# Designing a Minibinder Against a COMM Domain-Containing Protein

The target is a COMM domain-containing protein from Parabasalia.

Target sequence: MTAIESFDKNALKNLILRVLAWRVGDVQDLPAQLTESLSITTSETLHVLELICPVLDKIINEEPKSEEEIIPVIKELNSETTKKLATISLSIRDKCISFCSEHSPSLSKVLYHDWNTSMQVATESLGRIARPIASITMRIQPASSGKCLLPPLQSLSMDLSKDMVDALASGFDRLQNQLVKIVQ

Starting binder sequence: SNLAKEIMDKLRKASGSPERIERLMEDLLELFEEKAEENPEFAEEIFEMALAYVQFFKSVFQEVRDELNN

Predicted complex (target, then binder):
């Protein structure tokens, strides 16, 4: 059960508008605020954001004519909540577009990331070996432009070995040191 | 303004090949220099944005590395 399945239409409306305000930079730290106010885990908060963000992308960047065009974007909610979310999203579309139009174009930014570890079992000449694998997902909001008021989120997902994580951490550390000298 | 996408594309191409990471870092620096040369009046802002992205990626991979070593 997702935390928002108990929300009425007004609560869903307020959530959508808060997420939009966060994406355009009017609200800082929305994930932490939601985690605390809803008394849920960080993972559950990220799930809520992943439910709402595609709906915003749809209504701001496209012209959905009916709820039927919005419903396919909504995942992992019960039928009643899915319909409420689609109905409310359609009804507030003009307000959301006006809100985006009042804000300056933004630079691209990373909104959030998540990762976990697992064990990959492999067979080698000396027998079975279990190797740790890190699965990383990042969500990035591209820079806004006149073409797109609220650019849809892009995602990067990678499964990385320990050797790869070590190499990336070291490589980015060295690259950071070079860039600091250029910026200073 | 597509800097994030270009960084992500290069990361995807290099994944699975630890021996190519040093070349990837060189390619990223060249990308940042190229963007700054294309827009000299915004070069400082471009390098500041590049630094912010690099700091973010460094922080993420260091966090994951620390977990894998535990």
């Amino acid at each position: 059960m997702t935390a928002i399945e108990s929300f009425d239409k007004n609560a869903l409306k307020n959530l959508i508008l808060r997420v939009l305000a966060w994406r355009v930079g009017d609200v800082q730290d929305l994930p932490a605020q939601l985690t605390e106010s809803l008394s849920i885990t960080t993972s559950e908060t990220l799930h809520v954001l992943e439910l709402i963000c595609p709906v915003l992308d749809k209504i701001i960047n496209e012209e959905p004519k009916s709820e039927e065009e919005i419903i396919p974007v909504i995942k992992e909610l019960n039928s009643e909540t899915t319909k409420k979310l689609a109905t409310i999203s359609l009804s507030i579309r003009d307000k959301c577009i006006s809100f985006c139009s009042e804000h300056s174009p933004s630079l691209s930014k990373v909104l959030y990331h998540d990762w976990n570890t697992s064990m990959q079992v492999a067979t080698e000449s000396l027998g079975r070996i279990a190797r740790p694998i890190a699965s990383i997902t990042m969500r990035i909001q591209p820079a806004s432009s006149g073409k797109c008021l609220l650019p849809p989120l892009q995602s990067l997902s990678m499964d990385l070995s320990k050797d790869m994580v070590d190499a990336l951490a070291s490589g980015f550390d060295r690259l950071q040191n070079q860039l600091v000298k250029i910026v200073q | 303004s597509n800097l994030a996408k270009e960084i992500m594309d290069k990361l995807r191409k290099a994944s699975g090949s630890p021996e190519r990471i040093e070349r990837l870092m060189e390619d990223l620096l060249e990308l940042f220099e190229e963007k700054a040369e294309e827009n000299p009046e915004f070069a400082e802002e471009i390098f500041e944005m590049a630094l912010a992205y690099v700091q973010f990626f460094k922080s993420v991979f260091q966090e994951v590395r620390d977990e894998l070593n535990n």

Every structure and every effect on binding described here was computed by a structure prediction model that scores interfaces; nothing was measured in a laboratory.

1. The first mutant changed Ser17 to Trp, in the loop between binder helices 1 and 2, and Phe32 to Leu, in helix 2. Against the parent, meaning the best design so far (here the starting binder), the pair was computed to be unfavorable, and the parent was kept. Ser17 had only grazed the target's Met164, while Trp17 packed against the target's Leu168 and Phe172. Phe32 had packed on the target's Leu179, and Leu32 kept no steady contact. Nearby, binder Leu28 lost Phe172 and Pro18 lost Asp163. The smaller, non-aromatic Leu32 may have filled its site poorly, but the two mutations were not separated.

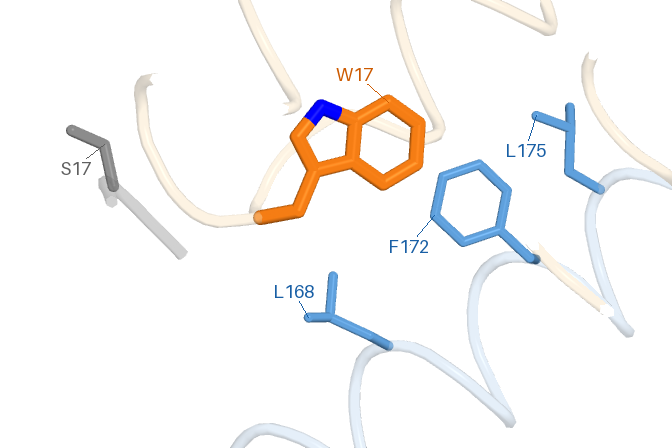
Ser17 to Trp, with the old binder laid onto the new pose: the old side chain is gray, the new one orange, and the target's Leu168, Phe172 and Leu175 blue. Throughout, dashed lines are the polar contacts of just the one model drawn; the text follows the consensus of the predictions, so the two can differ.

2. The next mutant combined Pro18 to Ala at the start of helix 2, Glu26 to Asp further along that helix, and Asn69 to His near the end of helix 3. It was computed to be about neutral, so the parent stayed. Pro18 had packed on the target's Asp163 and Met164; Ala18 held no steady contact. Residue 26 touched nothing steadily in either form. Asn69 had hydrogen-bonded to the target's Lys162, whereas His69 packed on that lysine and hydrogen-bonded to Asp166. One polar contact replacing another may have helped offset the loss at position 18.

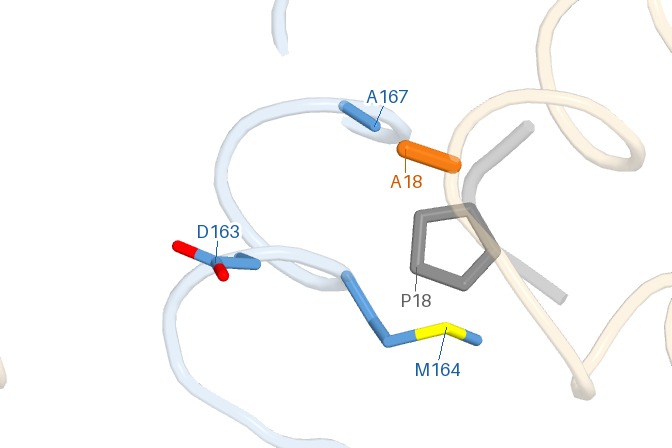
Pro18 to Ala, with the target's Asp163, Met164 and Ala167.

3. This mutant carried Ala14 to Gly at the end of helix 1, and Phe47 to Tyr and Phe57 to Val, both in helix 3. The trio was computed to be about neutral and was not carried forward. Ala14 had grazed Met164, and Gly14 lost even that. Tyr47 packed on the target's Ile182 just as Phe47 had, which suits an aromatic ring retained at that site. Phe57 had packed on the target's Met138 and Phe172; the smaller Val57 kept only Phe172, although binder Val60 picked up Met138.

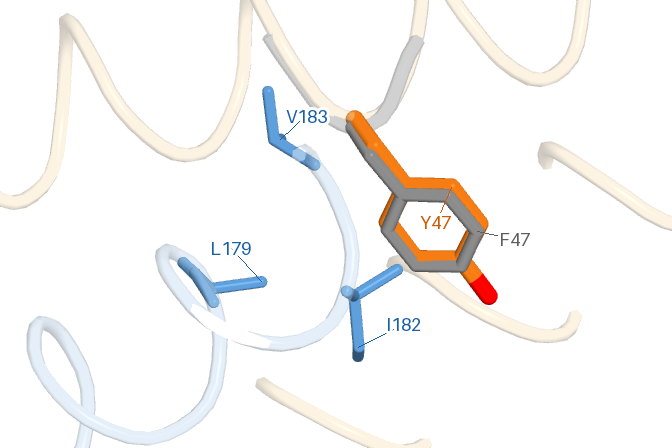
Phe47 to Tyr, with the target's Leu179, Ile182 and Val183.

4. Here Ser1 became Asp at the very start of the chain, and Arg12 became His in helix 1. The effect was computed to be about neutral, leaving the parent in place. Ser1 had only grazed the target's Ala143, and Asp1 made no steady contact. Arg12 had hydrogen-bonded to the backbone of the target's Ser155 while packing on Leu156. His12 kept the packing but lost the hydrogen bond. That bond therefore seems to have counted for little in the prediction, at least in this pairing.

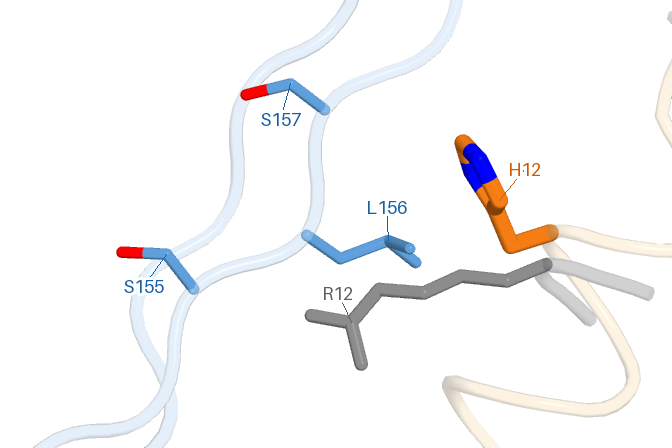
Arg12 to His, with the target's Ser155, Leu156 and Ser157.

5. Three hydrophobic residues were exchanged for others: Leu28 to Ile in helix 2, and Phe57 to Met and Phe61 to Trp in helix 3. Again the mutant was computed to be about neutral, and the parent stayed. Ile28 still packed on the target's Phe172 and Leu175, and Met57 still packed on Met138 and Phe172. Trp61 kept all of Phe61's partners (Ile136, Leu160, Leu168, Ala169 and Phe172) and added Met138. Elsewhere, binder Tyr53 lost its hydrogen bonds to the target's Ser108, while the backbones of binder residues 1, 3 and 4 gained hydrogen bonds there. The preserved contacts are consistent with nonpolar side chains replacing one another.

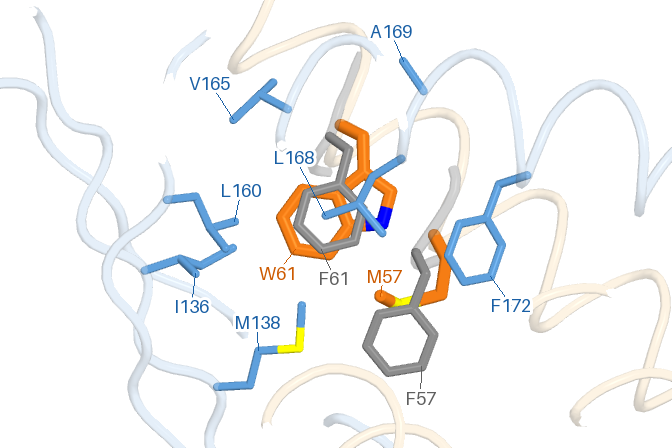
Phe61 to Trp and Phe57 to Met, with the target's Ile136, Met138, Leu160, Val165, Leu168, Ala169 and Phe172.

6. This mutant changed Leu24 to Trp and Leu28 to Ala, both in helix 2, and Met49 to Tyr in helix 3. It was computed to be about neutral and was set aside. Leu24 had grazed the target's Leu168, yet the much larger Trp24 found no steady contact. Ala28 kept Leu175 but gave up Phe172, as expected of a smaller side chain. Tyr49 packed on the target's Leu107 as Met49 had. Binder Met25 and Leu29 both lost Leu175, while new packing appeared on the target's Pro142, Gln154 and Leu168.

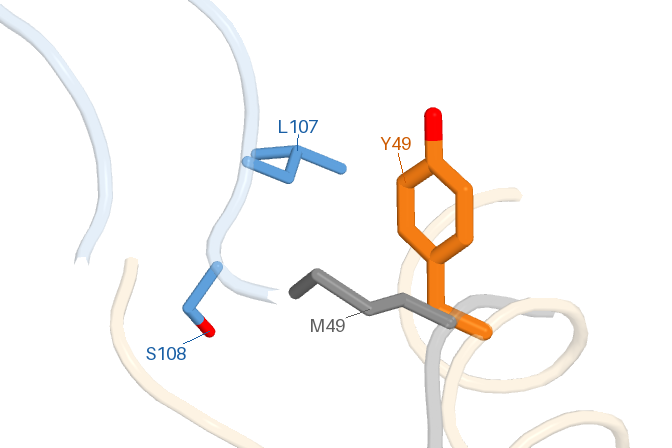
Met49 to Tyr, with the target's Leu107 and Ser108.

7. In this mutant Ala4 became Leu in helix 1, and Ser15 became Gln in the loop that follows. The pair was computed to be favorable, and it became the new parent. Ala4 had only brushed the target's Ser108 and Ile140; Leu4 packed on both and on Lys109. Ser15 had grazed Met158 and Met164, and Gln15 packed steadily on Met158. Tyr53 lost one of its hydrogen bonds to Ser108. Larger side chains making firmer contact offer a plausible reason, though the mutations were not tested apart.

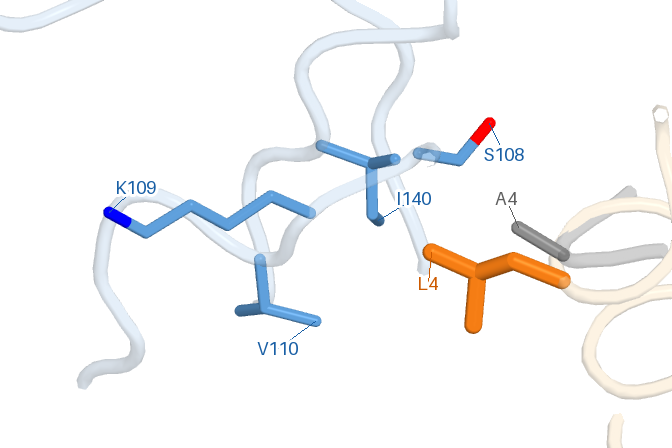
Ala4 to Leu, with the target's Ser108, Lys109, Val110 and Ile140.

8. Built on the new parent, the next mutant held Glu22 to Asn and Leu29 to Ile in helix 2, and Glu67 to Gln in helix 3. It was computed to be unfavorable, and the parent was retained. The mutated positions themselves changed little. Residue 22 grazed the target's Arg174 before and after, residue 29 packed on Leu175 in both forms, and residue 67 stayed on Trp115. The losses lay elsewhere: binder Met49 left Leu107, and binder Leu68 left Pro132 and Lys162. The contacts do not show how the mutations would have caused this.

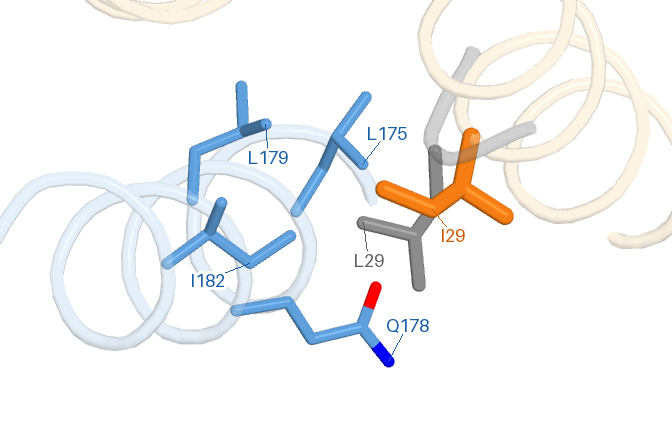
Leu29 to Ile, with the target's Leu175, Gln178, Leu179 and Ile182.

9. Three neighbors in helix 3 were changed together: Val54 to Asn, Phe56 to Leu and Phe57 to Trp. The result was computed to be unfavorable, so the parent remained. Val54 had packed on the target's Phe172, Leu175, Gln176 and Leu179. Asn54 gained hydrogen bonds to Gln176 and to the backbone of Phe172, but packed only on Leu175 and Leu179. Leu56 kept Val110 and lost Met138, while Trp57 held both of Phe57's partners. A polar side chain in a largely hydrophobic patch may have contributed, but the trio leaves this open.

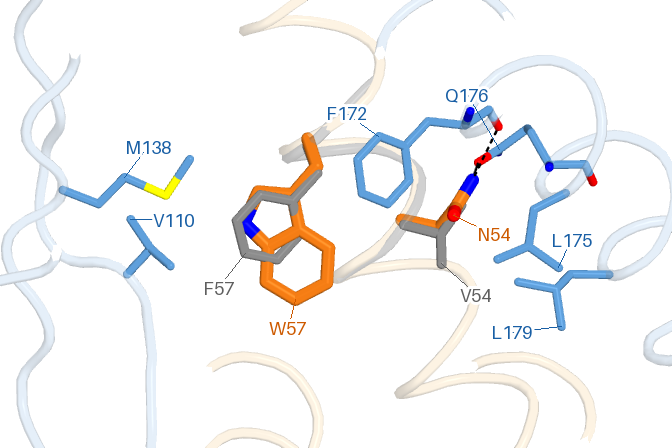
Val54 to Asn and Phe57 to Trp, with the target's Val110, Met138, Phe172, Leu175, Gln176 and Leu179.

10. This mutant changed Leu28 to Glu in helix 2 and Glu48 to Asn in helix 3. It was computed to be strongly unfavorable, and the parent was kept. Leu28 had packed on the target's Phe172 and Leu175, whereas Glu28 merely grazed Leu175. Asn48 likewise only grazed Val183, where Glu48 had packed. The likeliest reason is the negative charge placed beside hydrophobic residues: Ala28 also lost Phe172 earlier, in a mutant that came out neutral. Even so, Glu48 to Asn may have had a share.

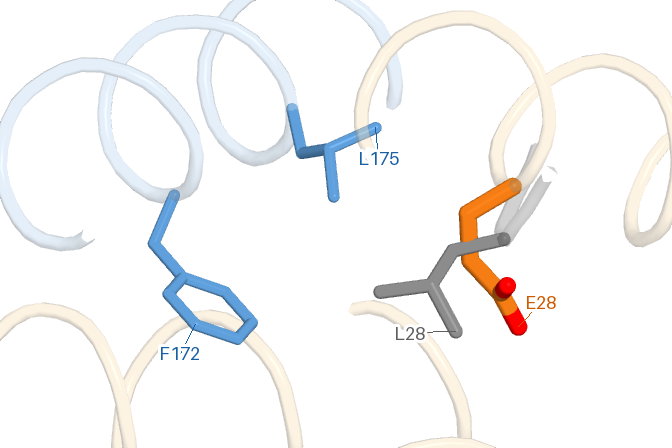
Leu28 to Glu, with the target's Phe172 and Leu175.

11. Next came Asn2 to Asp near the start of the chain, with Pro18 to Ala and Leu28 to Ile in helix 2. The trio was computed to be favorable and became the new parent. Asn2 had made no steady contact; Asp2 hydrogen-bonded to the target's Ser108. Ala18 gave up Pro18's packing and only grazed Met164 and Ala167. Ile28 kept Phe172 and Leu175. Mutations at positions 18 and 28 had each appeared in neutral mutants before, which makes the new polar contact at position 2 a tempting explanation, but no variant isolated it.

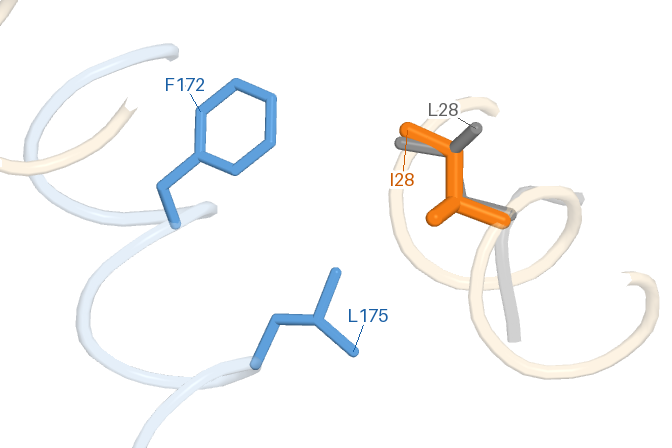
Leu28 to Ile, with the target's Phe172 and Leu175.

12. Three helix 3 residues were changed: Phe57 to Leu, Glu63 to Ala and Arg65 to Tyr. Together they were computed to be about neutral, and the parent stayed. Leu57 packed on Met138 and Phe172, just as Phe57 had. Glu63 had packed on and hydrogen-bonded to the target's Trp115, which Ala63 only grazed. Tyr65 kept Asp166 but lost Ala169. Short, nonpolar Ala63 cannot replace the glutamate's hydrogen bond, yet the prediction registered no clear cost for the set.

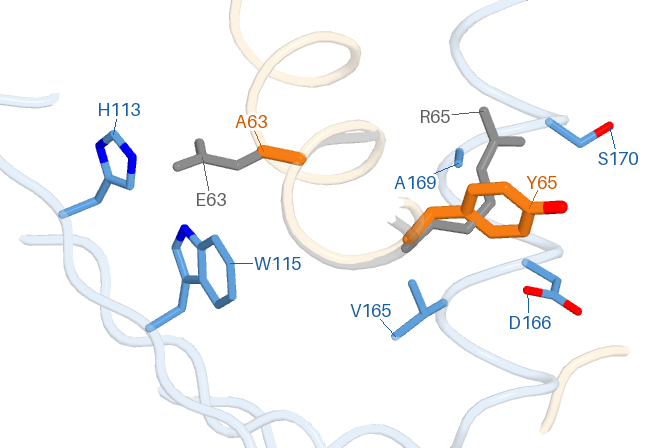
Arg65 to Tyr and Glu63 to Ala, with the target's His113, Trp115, Val165, Asp166, Ala169 and Ser170.

13. This mutant placed two tyrosines near the end of helix 3, Val64 to Tyr and Leu68 to Tyr. The pair was computed to be unfavorable and was not adopted. Tyr64 kept the target's Trp115 and Ile136, and gained packing and a hydrogen bond with His113, but lost Val165. Tyr68 gained hydrogen bonds to the backbone of Pro132 and Ala134, but lost Thr117. Binder Phe56 also lost Met138. The added bulk may have disturbed the packing, and new hydrogen bonds evidently did not make up for it.

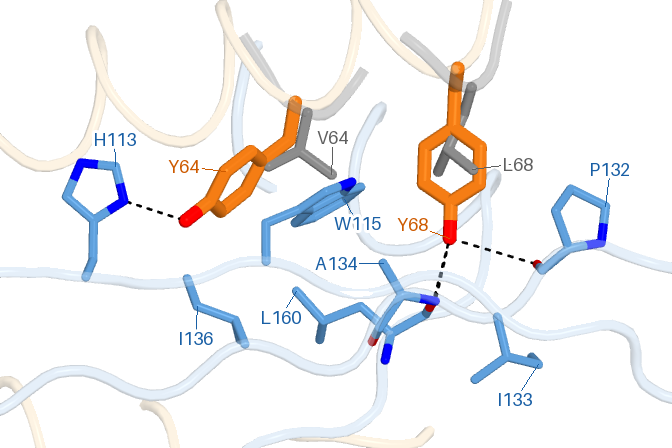
Leu68 to Tyr and Val64 to Tyr, with the target's His113, Trp115, Pro132, Ile133, Ala134, Ile136 and Leu160.

14. Here Ile28 became Phe in helix 2, while Phe57 became Met and Lys58 became His in helix 3. The mutant was computed to be about neutral, so the parent was unchanged. Phe28 and Met57 kept the partners of the residues they replaced. Lys58 had formed a salt bridge with the target's Asp173; His58 lost it but hydrogen-bonded to Gln176, and still packed on Phe172, Asp173 and Gln176. This fits one polar interaction standing in for another.

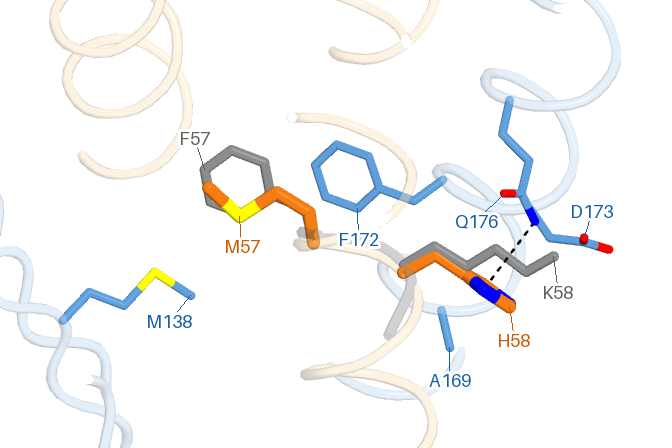
Lys58 to His and Phe57 to Met, with the target's Met138, Ala169, Phe172, Asp173 and Gln176.

15. This mutant changed Phe57 to Leu and Val64 to Phe, both in helix 3. It was computed to be unfavorable, and the parent was retained. Leu57 again kept Met138 and Phe172. Phe64 packed on Trp115 and Ile136 but lost Val165, as Tyr64 had, and binder Phe56 lost Met138. Since Leu57 had already featured in a neutral mutant, the larger ring at position 64 is the likelier source of trouble, though this was not isolated.

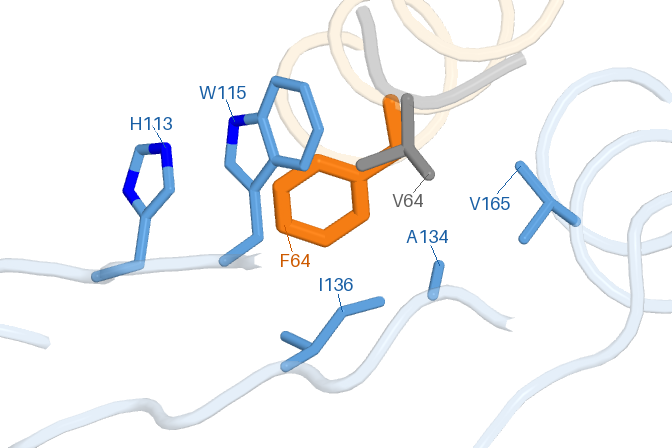
Val64 to Phe, with the target's His113, Trp115, Ala134, Ile136 and Val165.

The overall best was the eleventh mutant, computed to be far more favorable than the starting binder. It carried Asn2 to Asp, Ala4 to Leu, Ser15 to Gln, Pro18 to Ala and Leu28 to Ile.

Final binder sequence: SDLLKEIMDKLRKAQGSAERIERLMEDILELFEEKAEENPEFAEEIFEMALAYVQFFKSVFQEVRDELNN

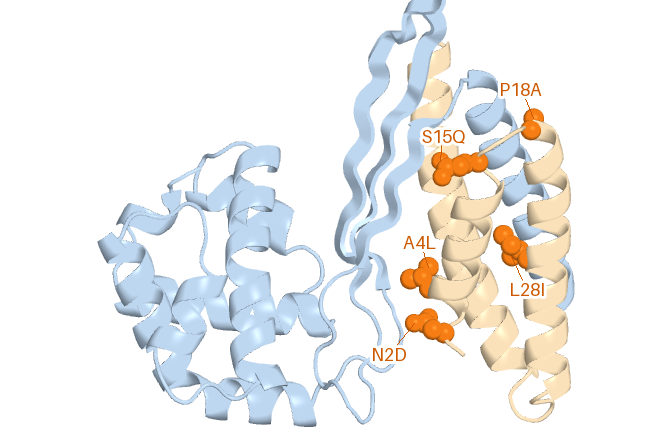
The whole final complex, with the target in pale blue, the binder in pale orange, and the side chains that differ from the start as orange spheres.

**What this target wants from a binder**

The predictions favor a mostly hydrophobic face built from helices 2 and 3, with support from helix 1. Position 28 meets the target's Phe172 and Leu175 and calls for a nonpolar side chain: Leu, Ile and Phe all packed there, and Ala was tolerated in its set, but the mutant with Glu fared very badly. Charge is best avoided at that site. Position 57, facing Met138 and Phe172, accepted several nonpolar residues, and position 61 accepted Phe or Trp.

Position 64 is best left as Val, since both mutants with a larger ring there were unfavorable. Val is also the safer choice at position 54, and Phe at position 32, though those lessons come from combined mutations. Near the target's Ser108, the predictions favor Leu at position 4 and perhaps Asp at position 2. Several polar contacts, including those of Arg12, Lys58 and Glu63, could be lost or exchanged without clear cost in the sets tried. Leu11, Ile21 and Leu51 also pack on the target, but they were never varied, so their importance remains an assumption.